Nanobody variants against Protein C10

The target was Protein C10 from Euthyneura, with the sequence MMALGKSQFSLADCKVALREILDTYNVPENAARLEEARIASGNDMLKSMQNFFPLATQMQMQVIQRFGFLPDGEGLVQFTKAVRSYEEQDQDVRQLNDQLRSILIPSVNVPYPVSPTVNQNGVS

The starting nanobody, numbered sequentially rather than by an antibody scheme, was EVQLVESGGGLVQAGGSLRLFCAASGFTSSLYMDSWLRQAPGKRREWVALINDVWPAIYADSVKDRFTISRDNAKNTVSLQMNSLKPEDTAIYFCARANFTLEGGIIKAKIYWGQGTQVTVSS

The predicted pose of the binder on its target:
């Protein structure tokens, strides 16, 4: 691969790729699979590492190969680095990447569940 | 052969600091997530911090702003800087890696663990 990968992944391509990843997560079947994995993982980050993140990553890989990145770990790292580079220079990329992060990092749910315990001794 | 080895645990006074290290060896995948977890006596194992090459580090609320996870890819190490330690931080601290492999277009994750390092914070 000469310099083709770099010259082939423009800022415009980056925006399109990020939108396609977001759209892929929002396909009803995919959203349902991700939600099932999130629920099954519950409060356990190790379960999320085994169940949620691999599934989300697999969906992401399906998109990036259409933009010239290998559908593997190396390709995903290279894609992420390219996105970060454009994120430094473009507000639309920052906004799209923030949306992507909000789906991948479970900050909307209690990201580290604390037992509701201590005040009542959980007698219920 | 893959291996995770923790070090840097010990006894420290409340308010003090410690730095834990996790040395990773034998891993060939370029896609993984590293984390620190801890287990206090008689309690369930708790997640502490998470890092990879894709996202900002994330922390459990109980350690946020006191602990910092970082990676040194050149040395294949993950570290946990622990400041303002409290007696409730006393636990065995474990390093864990979720190693992602691609098998026929499907991503599979396998979790690897270290043996742990003891941290004791005296009041």

All structures and all effects of mutations described here came from computational prediction, not from measurement.

Consider Pro56Leu. Relative to the starting design, the predicted affinity was neither raised nor lowered. This CDR2 proline only grazed the target's Arg101, and the leucine found no stable partner, so there was apparently little to lose and nothing gained. The starting design remained the running best.

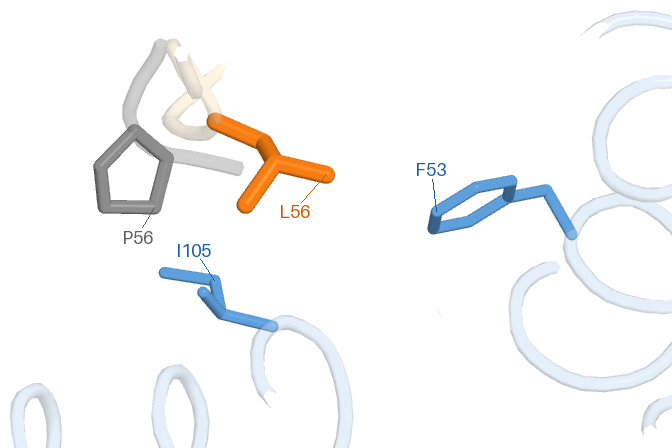
Pro56Leu, with the old binder laid onto the new pose, showing the old side chain in gray, the new one in orange and target Phe53 and Ile105 in blue. These views use one predicted model apiece and draw its polar contacts as dashes; the description keeps to bonds found in a majority of the models.

The way I see it, Met33Val+Gly105Trp was a non-event for predicted binding. In CDR1, Met33 lay against target Met49 and Phe53, whereas the shorter valine reached only Met49. In CDR3, the tryptophan exchanged glycine's slight contact with target Gln58 for packing against Gln62. A loss and a gain may have cancelled, or neither may have mattered. Neither mutation was kept.

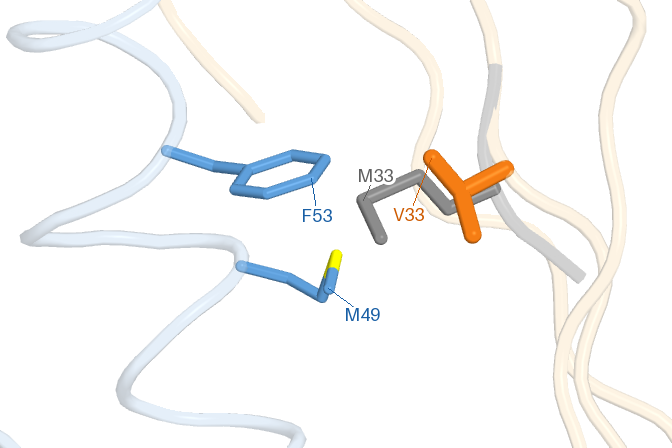
Met33Val beside target Met49 and Phe53.

Once Ile107Val was made, the modelled interaction was strengthened. Both side chains at this CDR3 position nestled against target Pro54, Thr57, Gln58 and Met61, and the backbone hydrogen bond to Gln58 persisted. Valine keeps the branched shape with one carbon fewer and may have fitted the helix more comfortably, but the contacts did not explain the gain. This design became the running best.

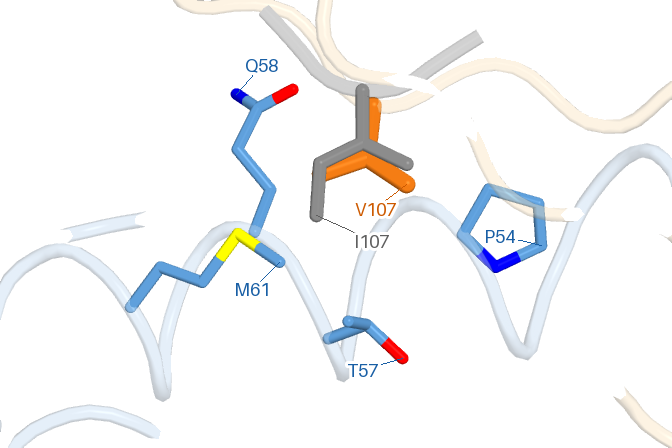
Ile107Val against target Pro54, Thr57, Gln58 and Met61.

The Val54Tyr variant was predicted to bind about as well as the running best. Tyrosine preserved this CDR2 position's packing against target Thr80 but lost the backbone hydrogen bond to Arg84. Elsewhere, the backbone of binder Ala109 gained a hydrogen bond to target Gln50, perhaps in compensation. Valine stayed.

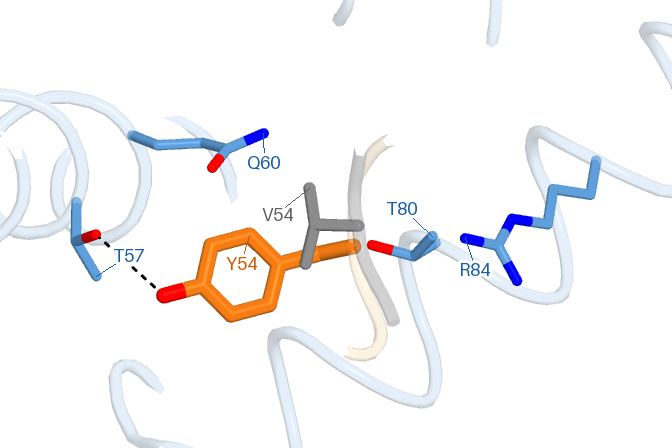
Val54Tyr with target Thr57, Gln60, Thr80 and Arg84.

Consider Ser30Thr, which left the computed affinity about where it was. Serine and threonine at this CDR1 position both just brushed target Gly73, Glu74 and Val77. The extra methyl group seemed to find nothing to bury itself against, and it was not carried forward.

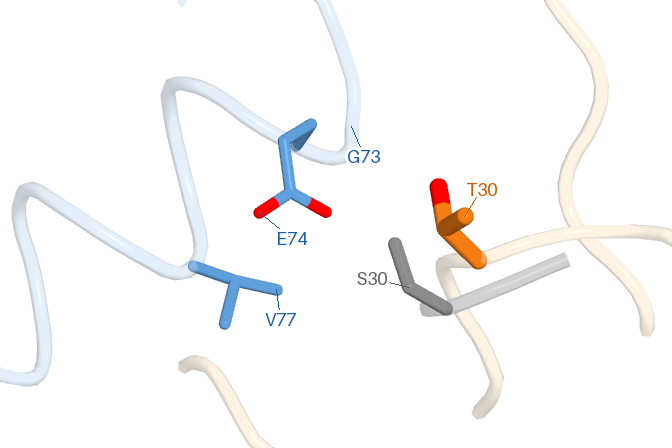
Ser30Thr near target Gly73, Glu74 and Val77.

As I read the prediction, Asp53Glu made no real difference to binding. The CDR2 aspartate had only skimmed target Thr80 and Arg84, while the longer glutamate rested on Val77 and made a backbone hydrogen bond to Arg84. Binder Ser30 also gained a hydrogen bond to the backbone of target Glu74, but binder Val54 came away from target Thr80. The rearrangement brought no net benefit, and the running best stood.

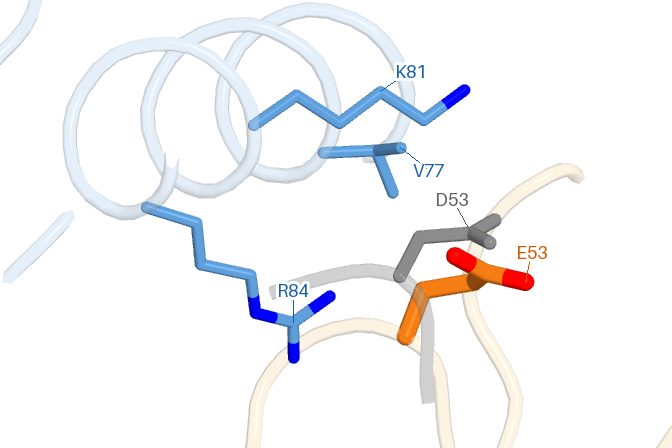
Asp53Glu with target Val77, Lys81 and Arg84.

Once Leu50Tyr was made, the predicted interaction was undermined. Leu50, in CDR2, lay against both Met45 and Phe53 of the target, and tyrosine kept only Met45. I suspect that a flat, rigid ring with a polar tip fitted this greasy patch less well than a branched aliphatic chain. Leucine was retained.

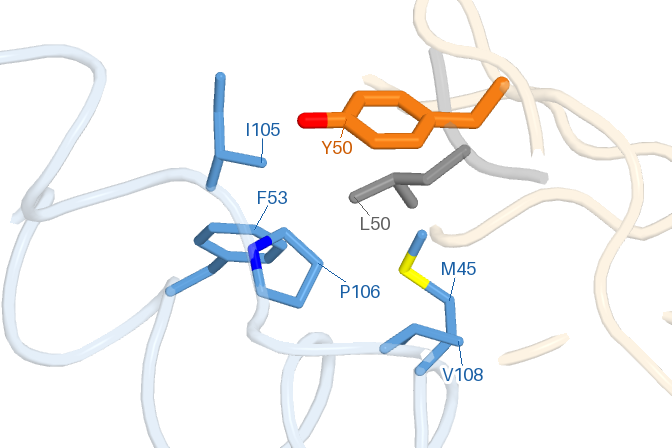
Leu50Tyr among target Met45, Phe53, Ile105, Pro106 and Val108.

The Leu31Val+Ile58Val variant was expected to bind less avidly than the running best. In CDR1, residue 31 held on to target Gly73 but lost Leu76. In CDR2, residue 58 held on to target Ile105 but lost Val108. Each shorter side chain thus gave up a hydrophobic partner, a plausible cause of the decline, though I could not apportion it between them. Both mutations were dropped.

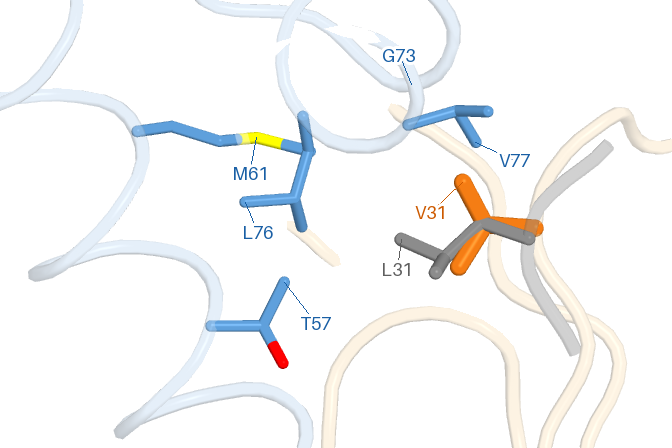
Leu31Val with target Thr57, Met61, Gly73, Leu76 and Val77.

Consider Trp55Phe+Leu102Lys. Relative to the running best, the predicted affinity was raised. In CDR2, phenylalanine kept tryptophan's contacts with target Phe53 and Leu104 and traded Arg101 for Ile105, a more uniformly hydrophobic setting. In CDR3, Leu102 had leaned on target Asp72, an awkward partner for a nonpolar chain, whereas lysine hydrogen-bonded to the backbone of target Pro71. Either mutation could have supplied the gain, which came even though binder Leu50 lost its packing with target Phe53 and binder Val54 its packing with target Thr80. Both entered the running best.

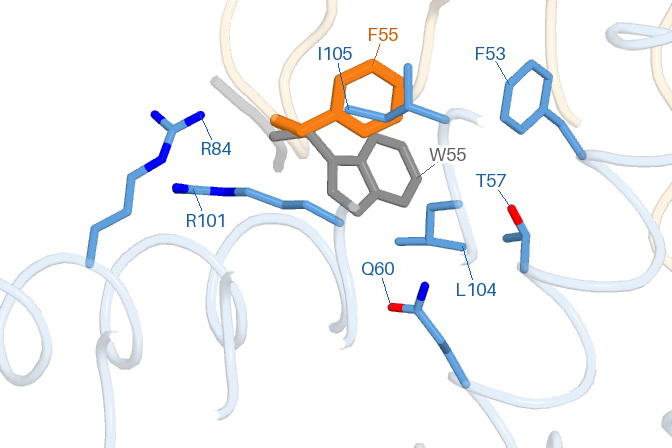
Trp55Phe amid target residues including Phe53, Arg101, Leu104 and Ile105.

The way I see it, Phe55Met+Val107Trp was a loss for predicted binding. Methionine touched the same target residues as phenylalanine. Tryptophan reached target Asp72 but gave up Thr57 and the backbone hydrogen bond to Gln58, and binder Lys102 lost its bond to target Pro71. That suggested the bulky indole had disturbed CDR3, although a cost from losing the ring at 55 could not be excluded. The pair was discarded.

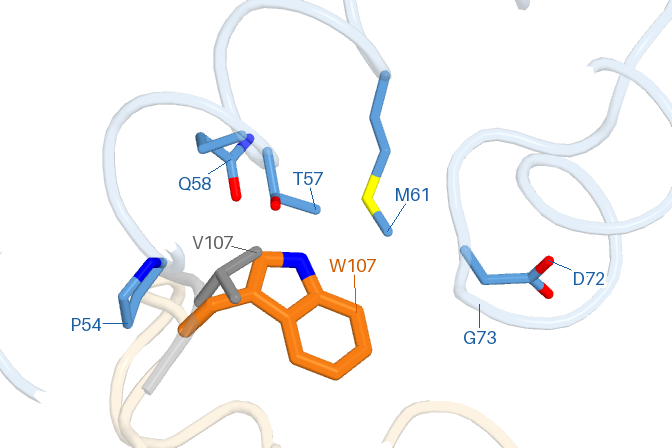
Val107Trp with target Pro54, Thr57, Gln58, Met61, Asp72 and Gly73.

Once Asp53Tyr+Val107Met was made, the modelled interaction was about as strong as in the running best. Unlike the loosely engaged aspartate, tyrosine lay against target Leu76 and Val77 and made a backbone hydrogen bond to Thr80. Methionine lost target Thr57 but preserved the backbone bond to Gln58. The nanobody also shifted, with its Ser35 meeting target Met49 and its Gly105 backbone bonding to target Gln58. The new contacts apparently amounted to a different fit of similar quality, and neither mutation was adopted.

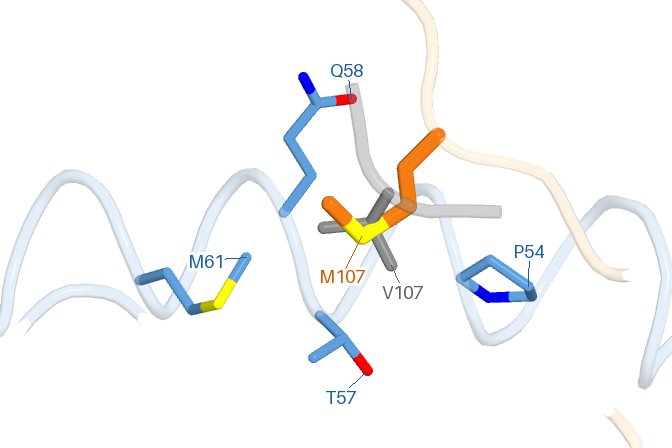
Val107Met against target Pro54, Thr57, Gln58 and Met61.

The Phe55Gly variant was predicted to bind less avidly than the running best. Removing the ring abolished this position's packing against target Phe53, Leu104 and Ile105, and binder Ile111 also slipped off target Gln50. This single mutation argued that the hydrophobic patch needed covering, though glycine may also have loosened CDR2. Phenylalanine stayed.

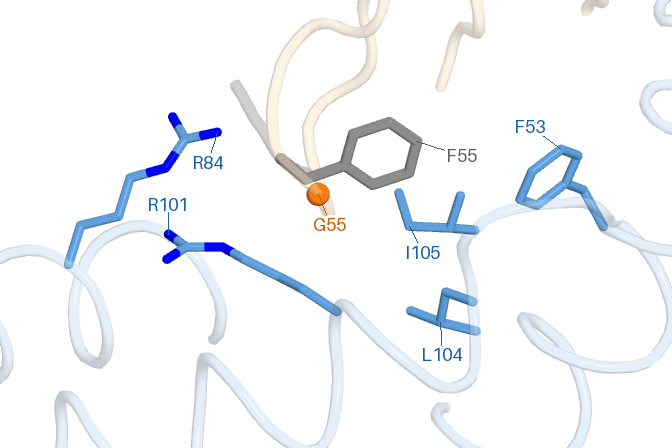
Phe55Gly with target Phe53, Arg84, Arg101, Leu104 and Ile105.

Consider Val54Leu, which raised the computed affinity above that of the running best. By this stage valine made only glancing contact with target Leu76, Thr80 and Arg84, whereas leucine settled against Leu76. Its extra reach probably closed a hydrophobic gap, outweighing the loss of contact between binder Val107 and target Thr57. This design became the running best.

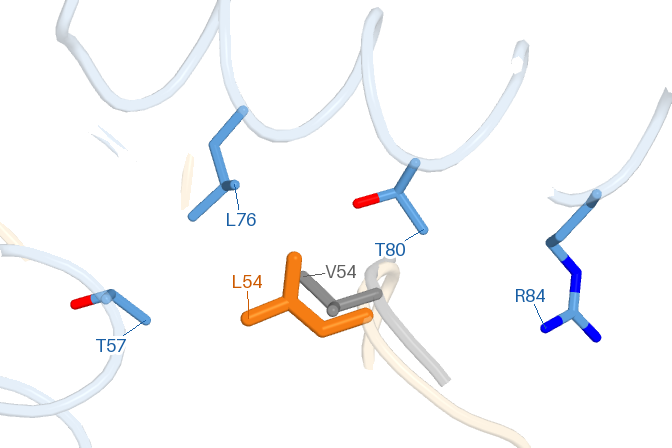
Val54Leu with target Thr57, Leu76, Thr80 and Arg84.

To my eye, Lys102Arg was neutral for predicted binding. Arginine made the same hydrogen bond to the backbone of target Pro71 and added some packing against that proline. Both side chains are long, positively charged donors, and they seemed interchangeable here. Lysine was kept.

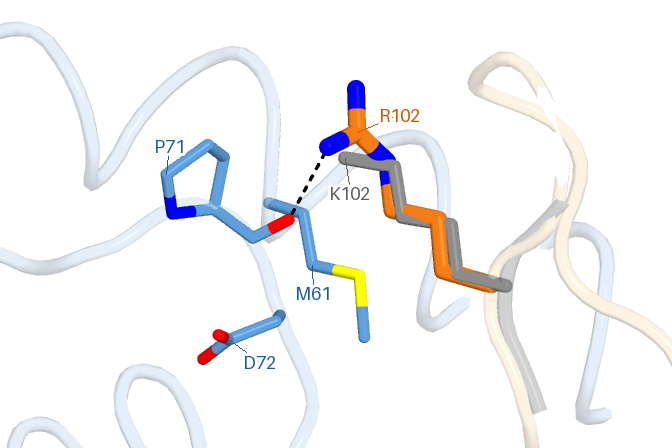
Lys102Arg near target Met61, Pro71 and Asp72.

Once Pro56Glu was made, the predicted interaction was severely undermined. Proline now rested against target Arg101, and glutamate kept that contact and even added a salt bridge. Its neighbours, however, rearranged: binder Phe55 lost target Phe53, and binder Leu54 moved from target Leu76 to Thr80. Further off, binder Ser30 lost target Glu74, while binder Val107 regained target Thr57. Since leucine had been tolerated at 56 in the starting design, losing proline's rigidity seemed an incomplete explanation. The new charge pair may have drawn CDR2 away from its hydrophobic partners. Proline stayed.

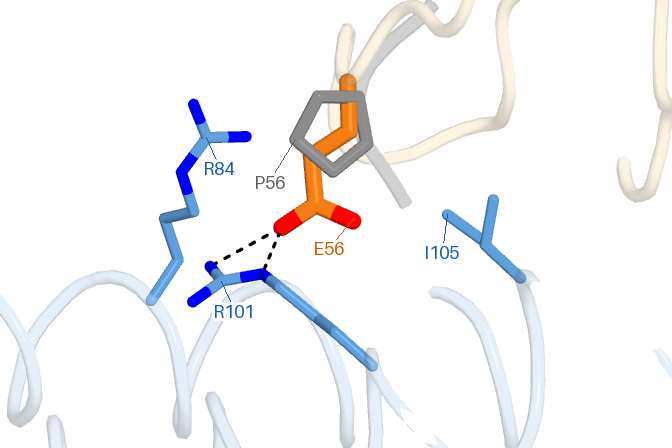
Pro56Glu with target Arg84, Arg101 and Ile105.

The Met33Phe+Ile58Leu variant was expected to bind about as well as the running best. Phenylalanine covered target Met49 and Phe53 just as methionine had, and leucine took isoleucine's place against target Ile105, although binder Leu50 lost touch with target Met49. These sites seemed to accept other hydrophobic side chains of comparable reach. The running best was unchanged.

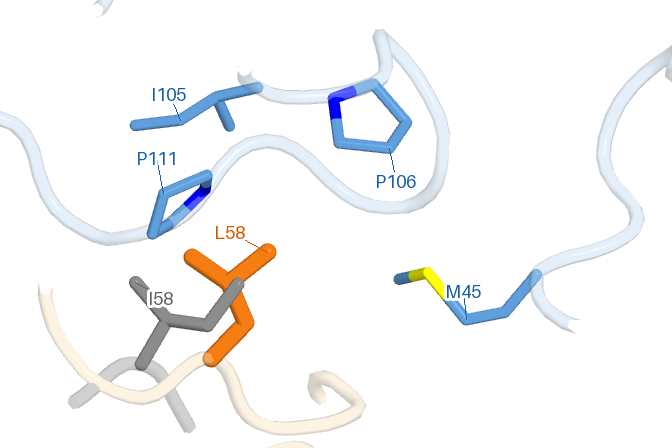
Ile58Leu with target Met45, Ile105, Pro106 and Pro111.

Consider Val107Phe+Ile111Gln. Relative to the running best, the predicted affinity was lowered. Phenylalanine retained valine's contacts, including the backbone hydrogen bond, and added target Thr57 and Leu76. Further along CDR3, Ile111 had sat against target Met49 and Gln50, but glutamine only grazed those residues and Leu46. The polar replacement looked the likelier cause, though crowding at 107 could not be ruled out. Neither was carried forward.

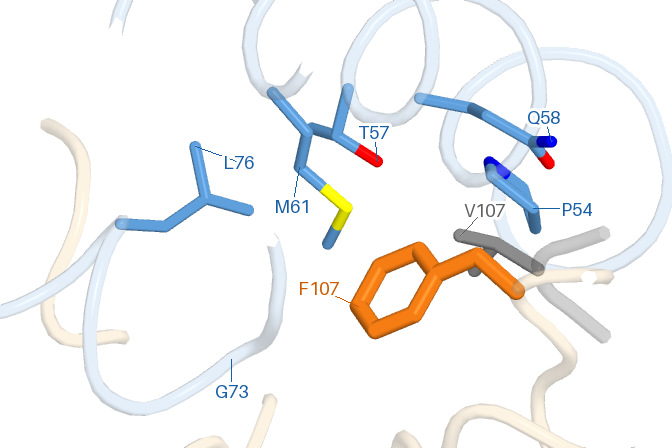
Val107Phe with target Pro54, Thr57, Gln58, Met61, Gly73 and Leu76.

The way I see it, Lys102Val+Ala109Pro was a non-event for modelled binding. Valine gave up the hydrogen bond to target Pro71 and lay against Met61 and Asp72 instead. Proline firmed up alanine's light contacts with target Gln50 and Pro54, and binder Phe100 picked up target Met49. The added CDR3 packing may have offset the missing bond, and the running best stood.

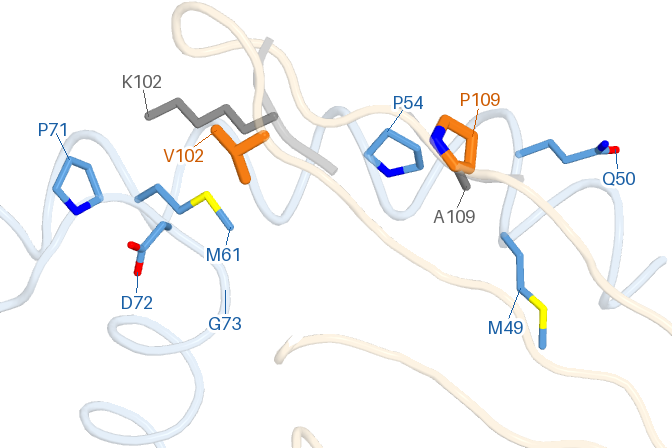
Lys102Val+Ala109Pro with target residues including Met49, Gln50, Pro54, Met61, Pro71 and Asp72.

The best design overall carried Val54Leu+Trp55Phe+Leu102Lys+Ile107Val. It was predicted to bind far better than the start, and its interface was modelled with confidence. Its sequence was EVQLVESGGGLVQAGGSLRLFCAASGFTSSLYMDSWLRQAPGKRREWVALINDLFPAIYADSVKDRFTISRDNAKNTVSLQMNSLKPEDTAIYFCARANFTKEGGIVKAKIYWGQGTQVTVSS

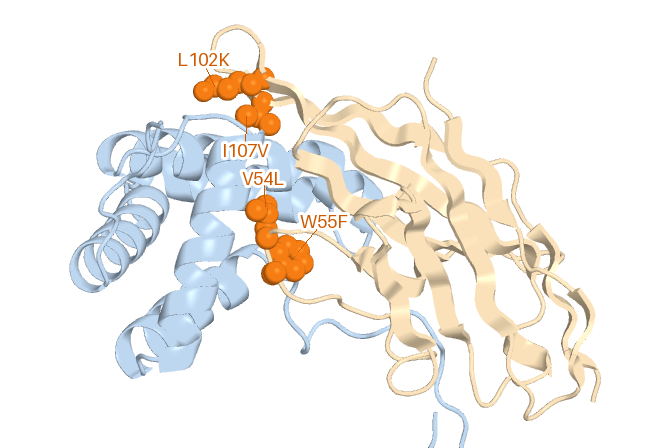
The whole final complex, with the target in pale blue, the binder in pale orange and the side chains that differ from the start as orange spheres.

Taken together, the predictions favored a binder that covered the target's largely helical, hydrophobic surface with side chains of suitable reach. In CDR2 that meant leucine rather than tyrosine at 50 against target Met45 and Met49, leucine at 54 reaching target Leu76, and a substantial hydrophobic residue such as phenylalanine at 55 against target Phe53, Leu104 and Ile105. In CDR3 it meant a compact valine at 107, its backbone bonded to target Gln58, and probably a nonpolar residue at 111. Lysine and arginine served equally at 102, although their bond to target Pro71 was not shown to be essential. Binder Leu37, Trp47 and Trp113 covered target Met45 and Leu46, and binder Ala98 and Phe100 lay over target Met49, Phe53 and Pro54, but these positions were never varied.

The predictions disfavored stripping the side chain from binder position 55, shortening 31 and 58 together, and above all placing glutamate at 56. Aromatic residues at 107 appeared only in poorer designs, though always alongside another mutation. Extra contacts, even a salt bridge, were no guarantee of better predicted binding, and the safer course was to preserve the hydrophobic packing while adjusting side-chain size in small steps.